Minibinder variants against a DUF4440 domain-containing protein

The target is a DUF4440 domain-containing protein from Bacteroidota.

Target sequence: MKYLFSLLILCASYQAQAQSADEKGVKTVIDQLFTAMRTGDTALLAASFAPAAMMQTIVQKNDGSVVVRTDAVSGFVTSVGKPHPDVYDERISYEAIHIDGNLAAAWTPYLFYIGSKFSHCGVNSFQLVKISGEWKIQYIIDTRRKDNCIVK

Starting binder: QPLSELGQDILDRDARMVEEAPDEEVDRTYEILAAGYLFDLHNEFGVYDEEEFKEALRELKEEYERRRQ

In silico complex, binder last:
């Protein structure tokens, strides 16, 4: 009985530490994405994505209809690397992170700034995969709006 | 007042980059770079919605035409 309780405590501690390490890894690659955007570091930006990763944006038109636009990761990387006058500064919070083995999902409310000027806000919905021990972004879809921002 | 403060900052930054262009291509280079940046702001980064982007492009073209006179 004593050894059974000790084994249960050790297993729970190990699982909690493994979950914490994966959560840290997910936050690391997502934070890396936005650091690369702020610095124009295209190599770091591209390294944040899994092979064949996809980006999408939800657009609500003035008539209330909803369209989903697909954006190429390579185009996004190119645009971050072009000369531009102001820093692309996306500020996020981690509202939720869910992990199942080599799959993760993250829900990150955001505020987007061009230099010091507020532009818009929304939420990023991330899907991530662990490949060769490293978390990579497989999919992003976001919303964009000028008001009713989620602030923390 | 069709251009936002942000739109004007973009045009000023592009004017500085155009300074490096050959003299005979300055105005064309300026318009191409500025339009590309406005498109990135609209498409990649969501700074402009579709109507704001169209207005920013129109103002850019009007500025280019004024500079050619």
């Amino acid at each position: 009985m004593k050894y059974l309780f000790s084994l249960l405590i050790l297993c729970a501690s190990y699982q909690a530490q493994a979950q914490s390490a994966d959560e840290k890894g997910v936050k690391t690659v997502i934070d890396q994405l936005f650091t690369a955007m702020r610095t124009g570091d295209t190599a770091l930006l591209a390294a944040s994505f899994a092979p064949a990763a996809m980006m999408q944006t939800i657009v609500q038109k003035n008539d209330g209809s909803v369209v989903v636009r697909t954006d190429a990761v390579s185009g996004f990387v190119t645009s971050v690397g072009k000369p531009h006058p102001d820093v692309y500064d996306e500020r996020i919070s981690y509202e939720a992170i869910h992990i199942d083995g080599n799959l993760a999902a993250a829900w990150t409310p955001y505020l987007f700034y061009i230099g010091s000027k507020f532009s818009h806000c929304g939420v990023n919905s991330f899907q991530l995969v662990k490949i060769s021990g490293e978390w990579k972004i497989q999919y992003i879809i976001d919303t964009r709006r000028k008001d009713n921002c989620i602030v923390k | 007042q069709p251009l936002s403060e942000l739109g004007q900052d973009i045009l000023d930054r592009d004017a500085r980059m155009v300074e490096e262009a050959p003299d005979e291509e300055v105005d064309r280079t300026y318009e191409i770079l500025a339009a590309g940046y406005l498109f990135d702001l609209h498409n990649e980064f969501g700074v402009y919605d579709e109507e704001e982007f169209k207005e920013a492009l129109r103002e850019l073209k009007e500025e280019y035409e004024r500079r050619r006179q």

However plausible, the structures and binding effects described here are computed predictions, not measurements.

1. The first trial is R13S+E44R. Binder Arg13, in helix 1, rests on target Pro85, while Glu44, in helix 2, meets target Ser79 and Arg144 and lies near the like-charged Asp71. With both swaps, binding is expected to increase, and this variant becomes the incumbent. Ser13 only grazes the target, whereas Arg44 adds contact with target Gly75 and a hydrogen bond to Ser79. Relief of charge repulsion may help, although neither swap is tested alone.

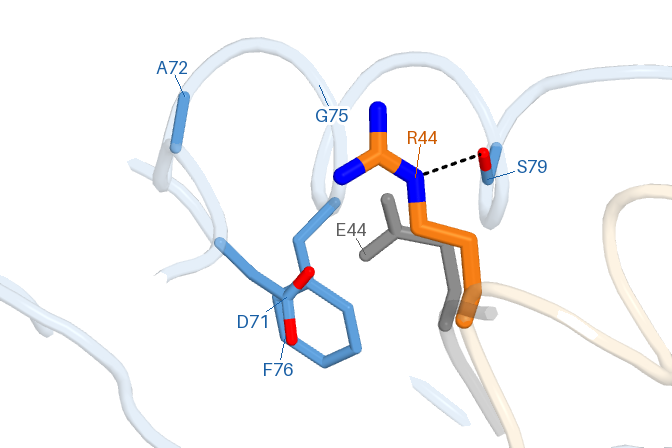
E44R near target Asp71, Gly75, Phe76 and Ser79, with the old side chain gray, the new one orange and target residues blue. Each close-up shows one of several predicted models, with close polar atoms joined by dashes; the discussion ignores those that don't recur across predictions.

2. R16K+A35G changes a residue in each of the first two helices, neither in steady contact with the target. Following these swaps, the design is predicted to bind much more strongly and becomes the incumbent. The new residues also lack steady contacts, but binder Leu6 gains target Lys117 and Ser119, and binder Asp9 moves from target Pro85 to Lys117. The helices may settle differently, an indirect effect attributable to neither swap individually.

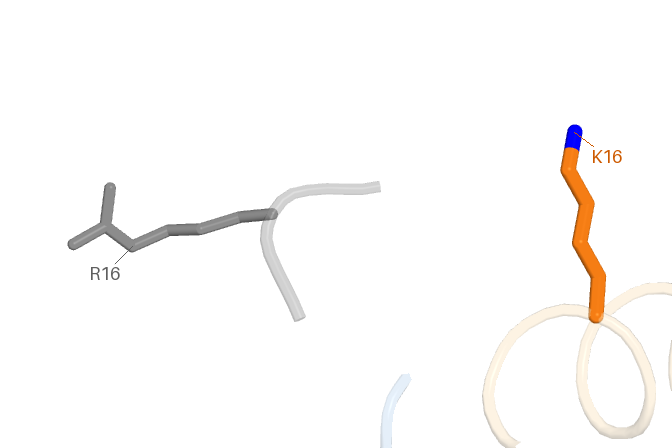
R16K, with the old binder overlaid on the new pose and no target residue close enough to draw.

3. I10R+D40E replaces Ile10, which touches target Ile114, and Asp40, which hydrogen-bonds to target Ser79 and forms a salt bridge with Lys82. The variant is modelled as a far worse binder than the incumbent and is dropped. It cannot be placed reliably on the target. A charge beside target Ile114 or an overlong acid at binder position 40 could be responsible.

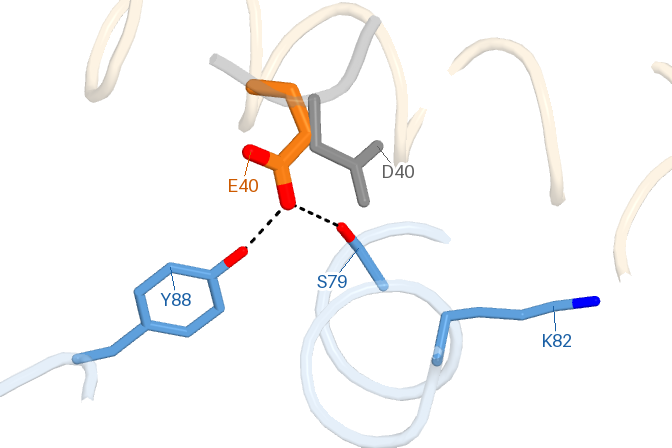
D40E with target Ser79, Lys82 and Tyr88.

4. S13R restores the original arginine where serine has no lasting target contact. The computed verdict is a gain, and the swap joins the incumbent. Arg13 lies against target Pro85 and forms a salt bridge with Asp86, suggesting that length and positive charge both suit this target loop.

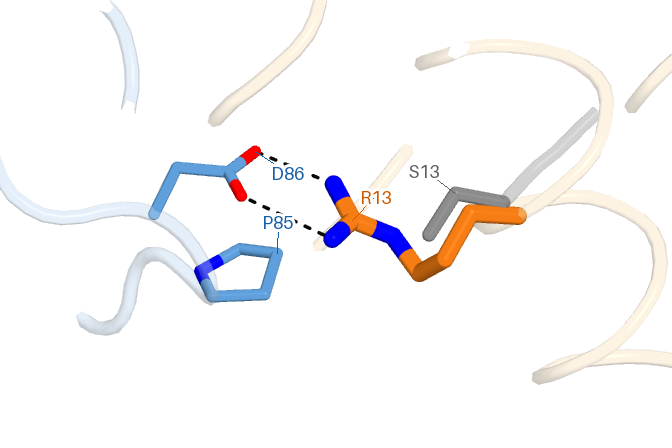
S13R with target Pro85 and Asp86.

5. L6I+R13F alters Leu6, which contacts target Lys117 and Ser119, and Arg13, the partner of target Pro85 and Asp86. Should these swaps be adopted, the target is expected to be held far more weakly, so the incumbent stays. Ile6 adds target Phe118, but Phe13 only skims the surface. Loss of the salt bridge is a plausible cause, though branching at position 6 may also matter.

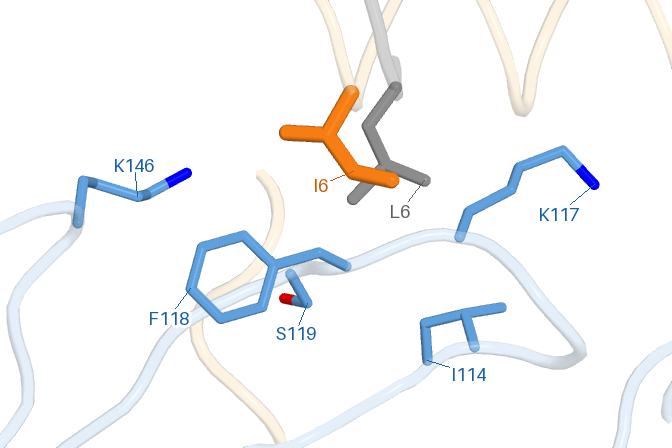
L6I with target Ile114, Lys117, Phe118 and Ser119.

6. L6M+D40Y replaces Leu6, beside target Lys117 and Ser119, and Asp40, bonded to target Ser79 and Lys82. Applied to the incumbent, the pair is predicted to be highly detrimental and is not kept. The binder shifts, Met6 has no stable contact, and Tyr40 leans on target Tyr88. Binder Arg44 also loses its hydrogen bonds to target Gly75 and Ser79, so disruption of this polar cluster probably contributes.

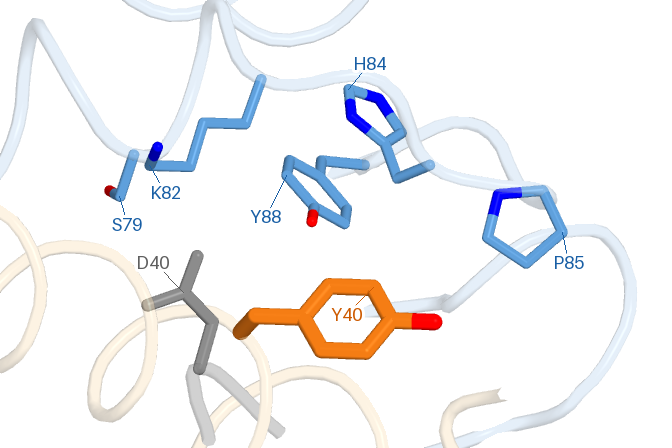
D40Y with target Ser79, Lys82 and Tyr88.

7. D40M+G46S changes the same aspartate, along with loop residue Gly46, which brushes target Lys146. With both swaps, binding is expected to decrease sharply, leaving the incumbent in place. No dependable bound arrangement emerges. Methionine cannot form the salt bridge to target Lys82, and serine may restrict the binder's loop, but their effects are not separated.

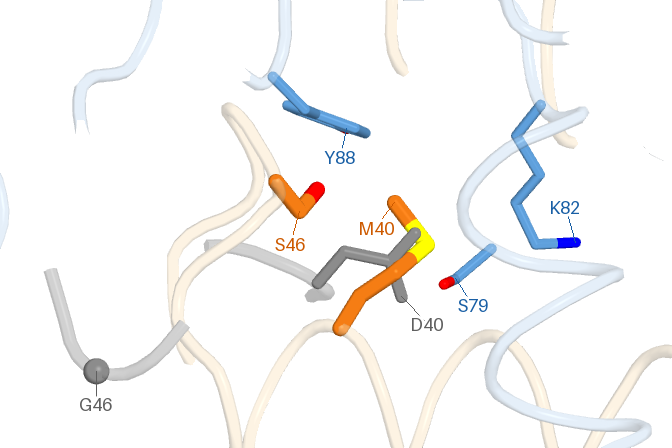
D40M+G46S with target Ser79, Lys82 and Tyr88.

8. R13A+R44I replaces two arginines: Arg13 pairs with target Asp86, while Arg44 touches target Phe76 and hydrogen-bonds to Ser79 and the Gly75 backbone. Following these swaps, predicted binding is much weaker, and the incumbent stands. Ala13 makes no steady contact, and Ile44 keeps only a backbone hydrogen bond to target Arg144. The likely cost is that neither new side chain can make polar bonds.

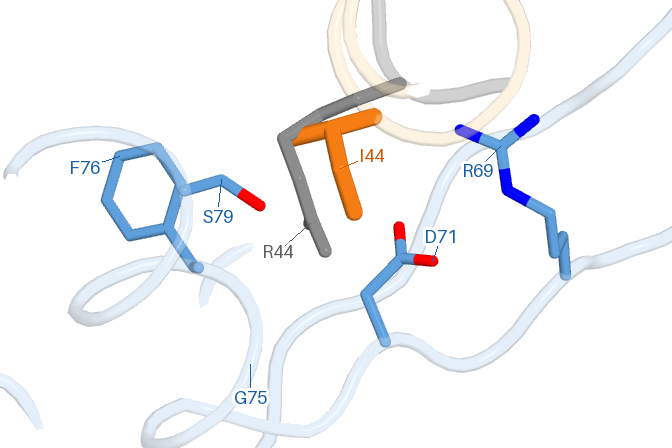
R44I with target Asp71, Gly75, Phe76 and Ser79.

9. I32W enlarges a helix 2 residue that sits against target Pro83. The variant is modelled as a far worse binder than the incumbent and is set aside. Trp32 spans target Pro83, His84 and Pro85 and hydrogen-bonds to the Pro83 backbone, yet binder Met17 and Leu33 lose their hold on target Pro85. The bulky ring may gain its contacts at its neighbours' expense.

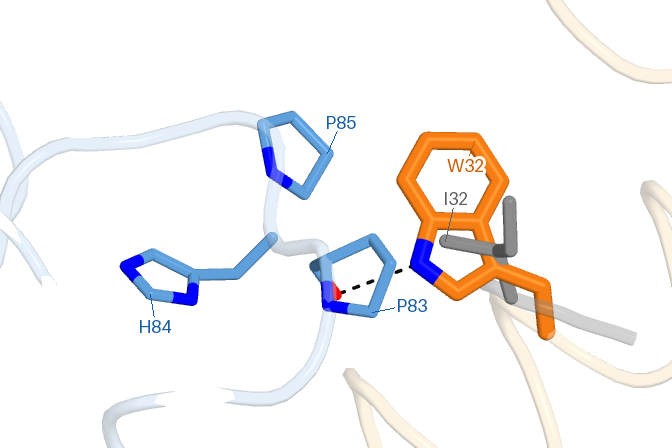
I32W with target Pro83, His84 and Pro85.

10. I32V trims the same residue beside target Pro83. The computed verdict is roughly neutral, and the incumbent keeps Ile32. Valine still reaches that proline, suggesting that a compact hydrophobic side chain suffices.

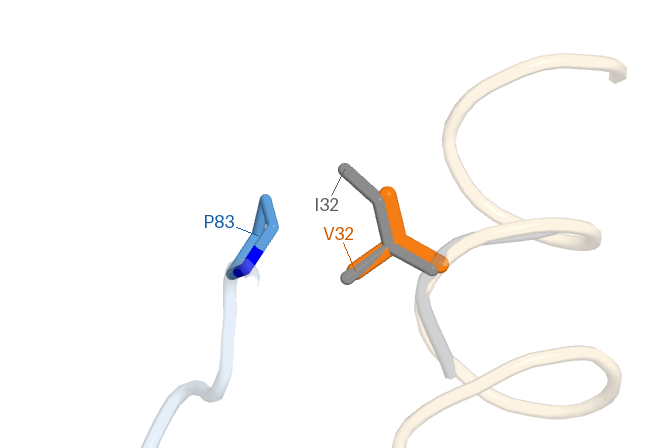
I32V with target Pro83.

11. N43D+R44I changes Asn43, which has a backbone hydrogen bond to target Arg69, and Arg44, which engages target Gly75, Phe76, Ser79 and Arg144. Should the pair be adopted, the predicted hold on the target is far weaker, so the incumbent remains. The binder repositions, with Asp43 forming a salt bridge to target Arg144 and Ile44 making only glancing contact. The new bridge apparently cannot offset the lost interactions.

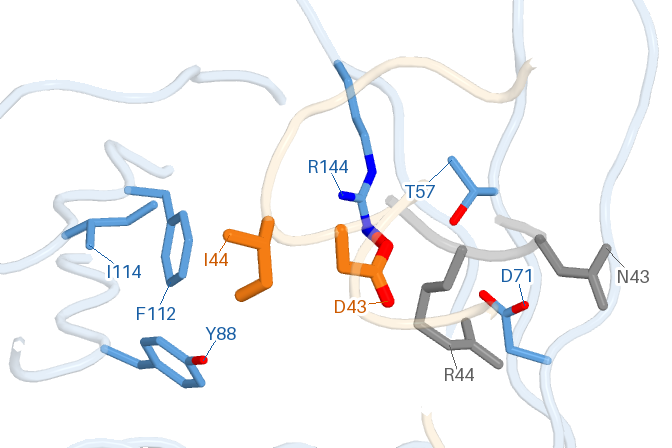
N43D+R44I, with the old binder overlaid on the new pose, near target Asp71, Phe112, Ile114 and Arg144.

12. L6F puts an aromatic ring where leucine meets target Lys117 and Ser119. Applied alone, it is predicted to be strongly detrimental and is discarded. Phe6 retains both partners and adds target Ile114 and Phe118, so the contacts do not explain the loss.

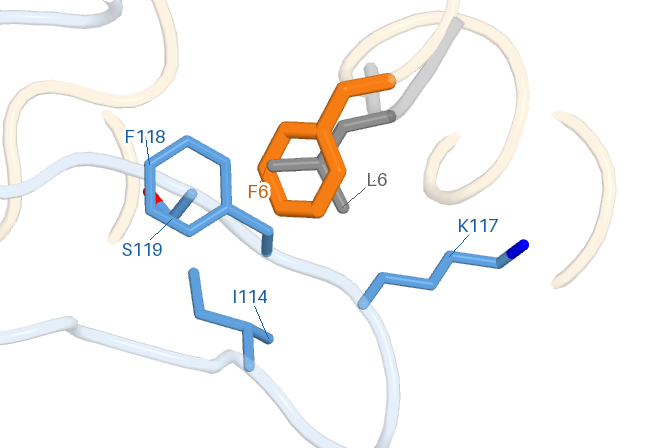
L6F with target Ile114, Lys117, Phe118 and Ser119.

13. D9L replaces the helix 1 aspartate that forms a salt bridge with target Lys117. With this swap, binding is expected to decrease greatly, and the incumbent is unchanged. Leu9 finds no steady partner, which suggests that the charge pairing matters.

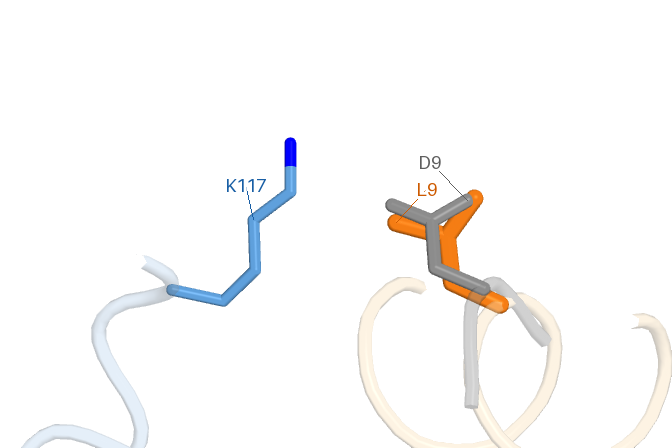
D9L with target Lys117.

14. L33D+G36Q changes Leu33, which rests on target Pro85, and Gly36, which lightly contacts target Lys82. Following these helix 2 swaps, the design is predicted to bind far more weakly and is not retained. Its placement on the target is uncertain. A charge in a nonpolar contact and added bulk at position 36 are both possible causes.

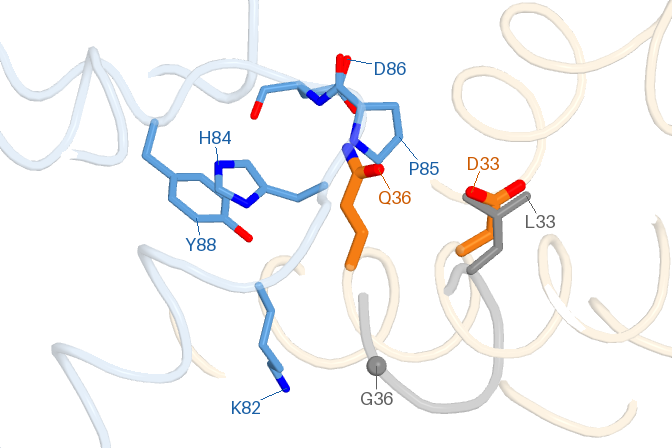
L33D+G36Q, overlaid on the earlier design's pose, near target Lys82, His84, Pro85 and Tyr88.

15. G36Q now changes only the glycine near target Lys82. This variant is modelled as a much worse binder than the incumbent, which stays. Gln36 still only grazes that lysine, but the binder shifts: Leu6 and Asp9 leave target Lys117, and Leu6 also leaves Ser119. There may be little room for a side chain here in the incumbent's arrangement.

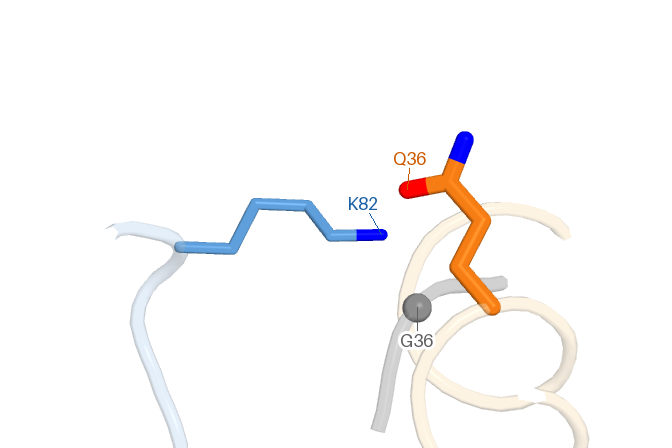
G36Q with target Lys82.

16. R13E+R44Q reverses the charge facing target Asp86 and neutralizes the arginine bonded to target Gly75 and Ser79. Applied together, the swaps are predicted to be detrimental and are not adopted. Glu13 lies near the like-charged target Asp86 and pairs with target Lys117, while binder Asp9 loses its own bridge to that lysine. Gln44 touches target Phe76 and Ser79 without the former hydrogen bonds. Either change could account for the loss.

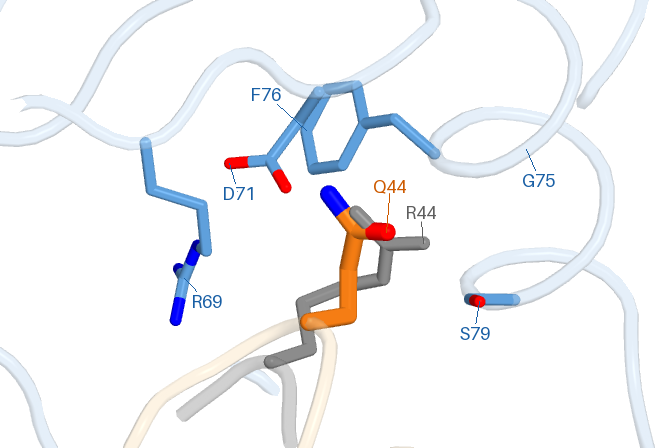
R44Q with target Asp71, Gly75, Phe76 and Ser79.

The best design overall is the incumbent from trial 4. It carries R16K+A35G+E44R and is predicted to bind far more strongly than the starting binder, with a confidently modelled interface.

Final binder: QPLSELGQDILDRDAKMVEEAPDEEVDRTYEILAGGYLFDLHNRFGVYDEEEFKEALRELKEEYERRRQ

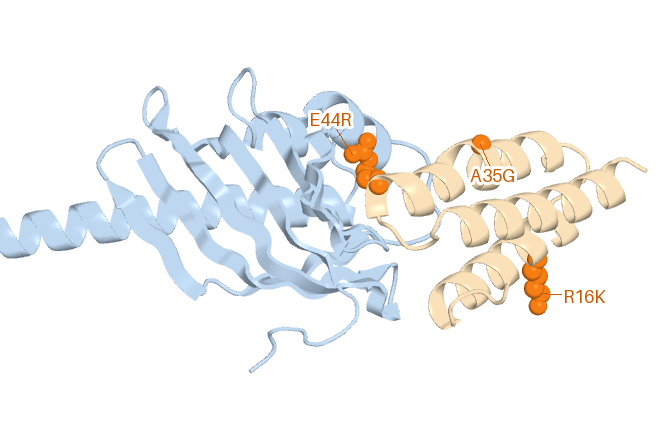
The final complex, with the target pale blue, the binder pale orange and side chains that differ from the start as orange spheres.

The predictions favor a binder that matches the target's charges from two helices. In helix 1, single swaps support Asp9 opposite target Lys117, Arg13 opposite target Asp86, and leucine over phenylalanine at position 6. In helix 2, the preferred residues are Asp40 at target Ser79 and Lys82, and Arg44 at target Gly75 and Ser79, although that evidence comes from paired swaps. Binder Lys16 and Gly35 are likewise favored only as a pair.

Around these polar links, the modelled interface sets hydrophobic Met17, Ile32 (or valine) and Leu33 against target Pro83 and Pro85. Aromatic Tyr37 covers target His84 to Asp86 and Tyr88, and Phe45 meets target Tyr88 and Phe112, though neither binder residue is varied. The predictions disfavor removing the salt bridges, introducing tryptophan at binder position 32 or replacing Gly36 with glutamine: a larger side chain can touch more of this target and still weaken predicted binding.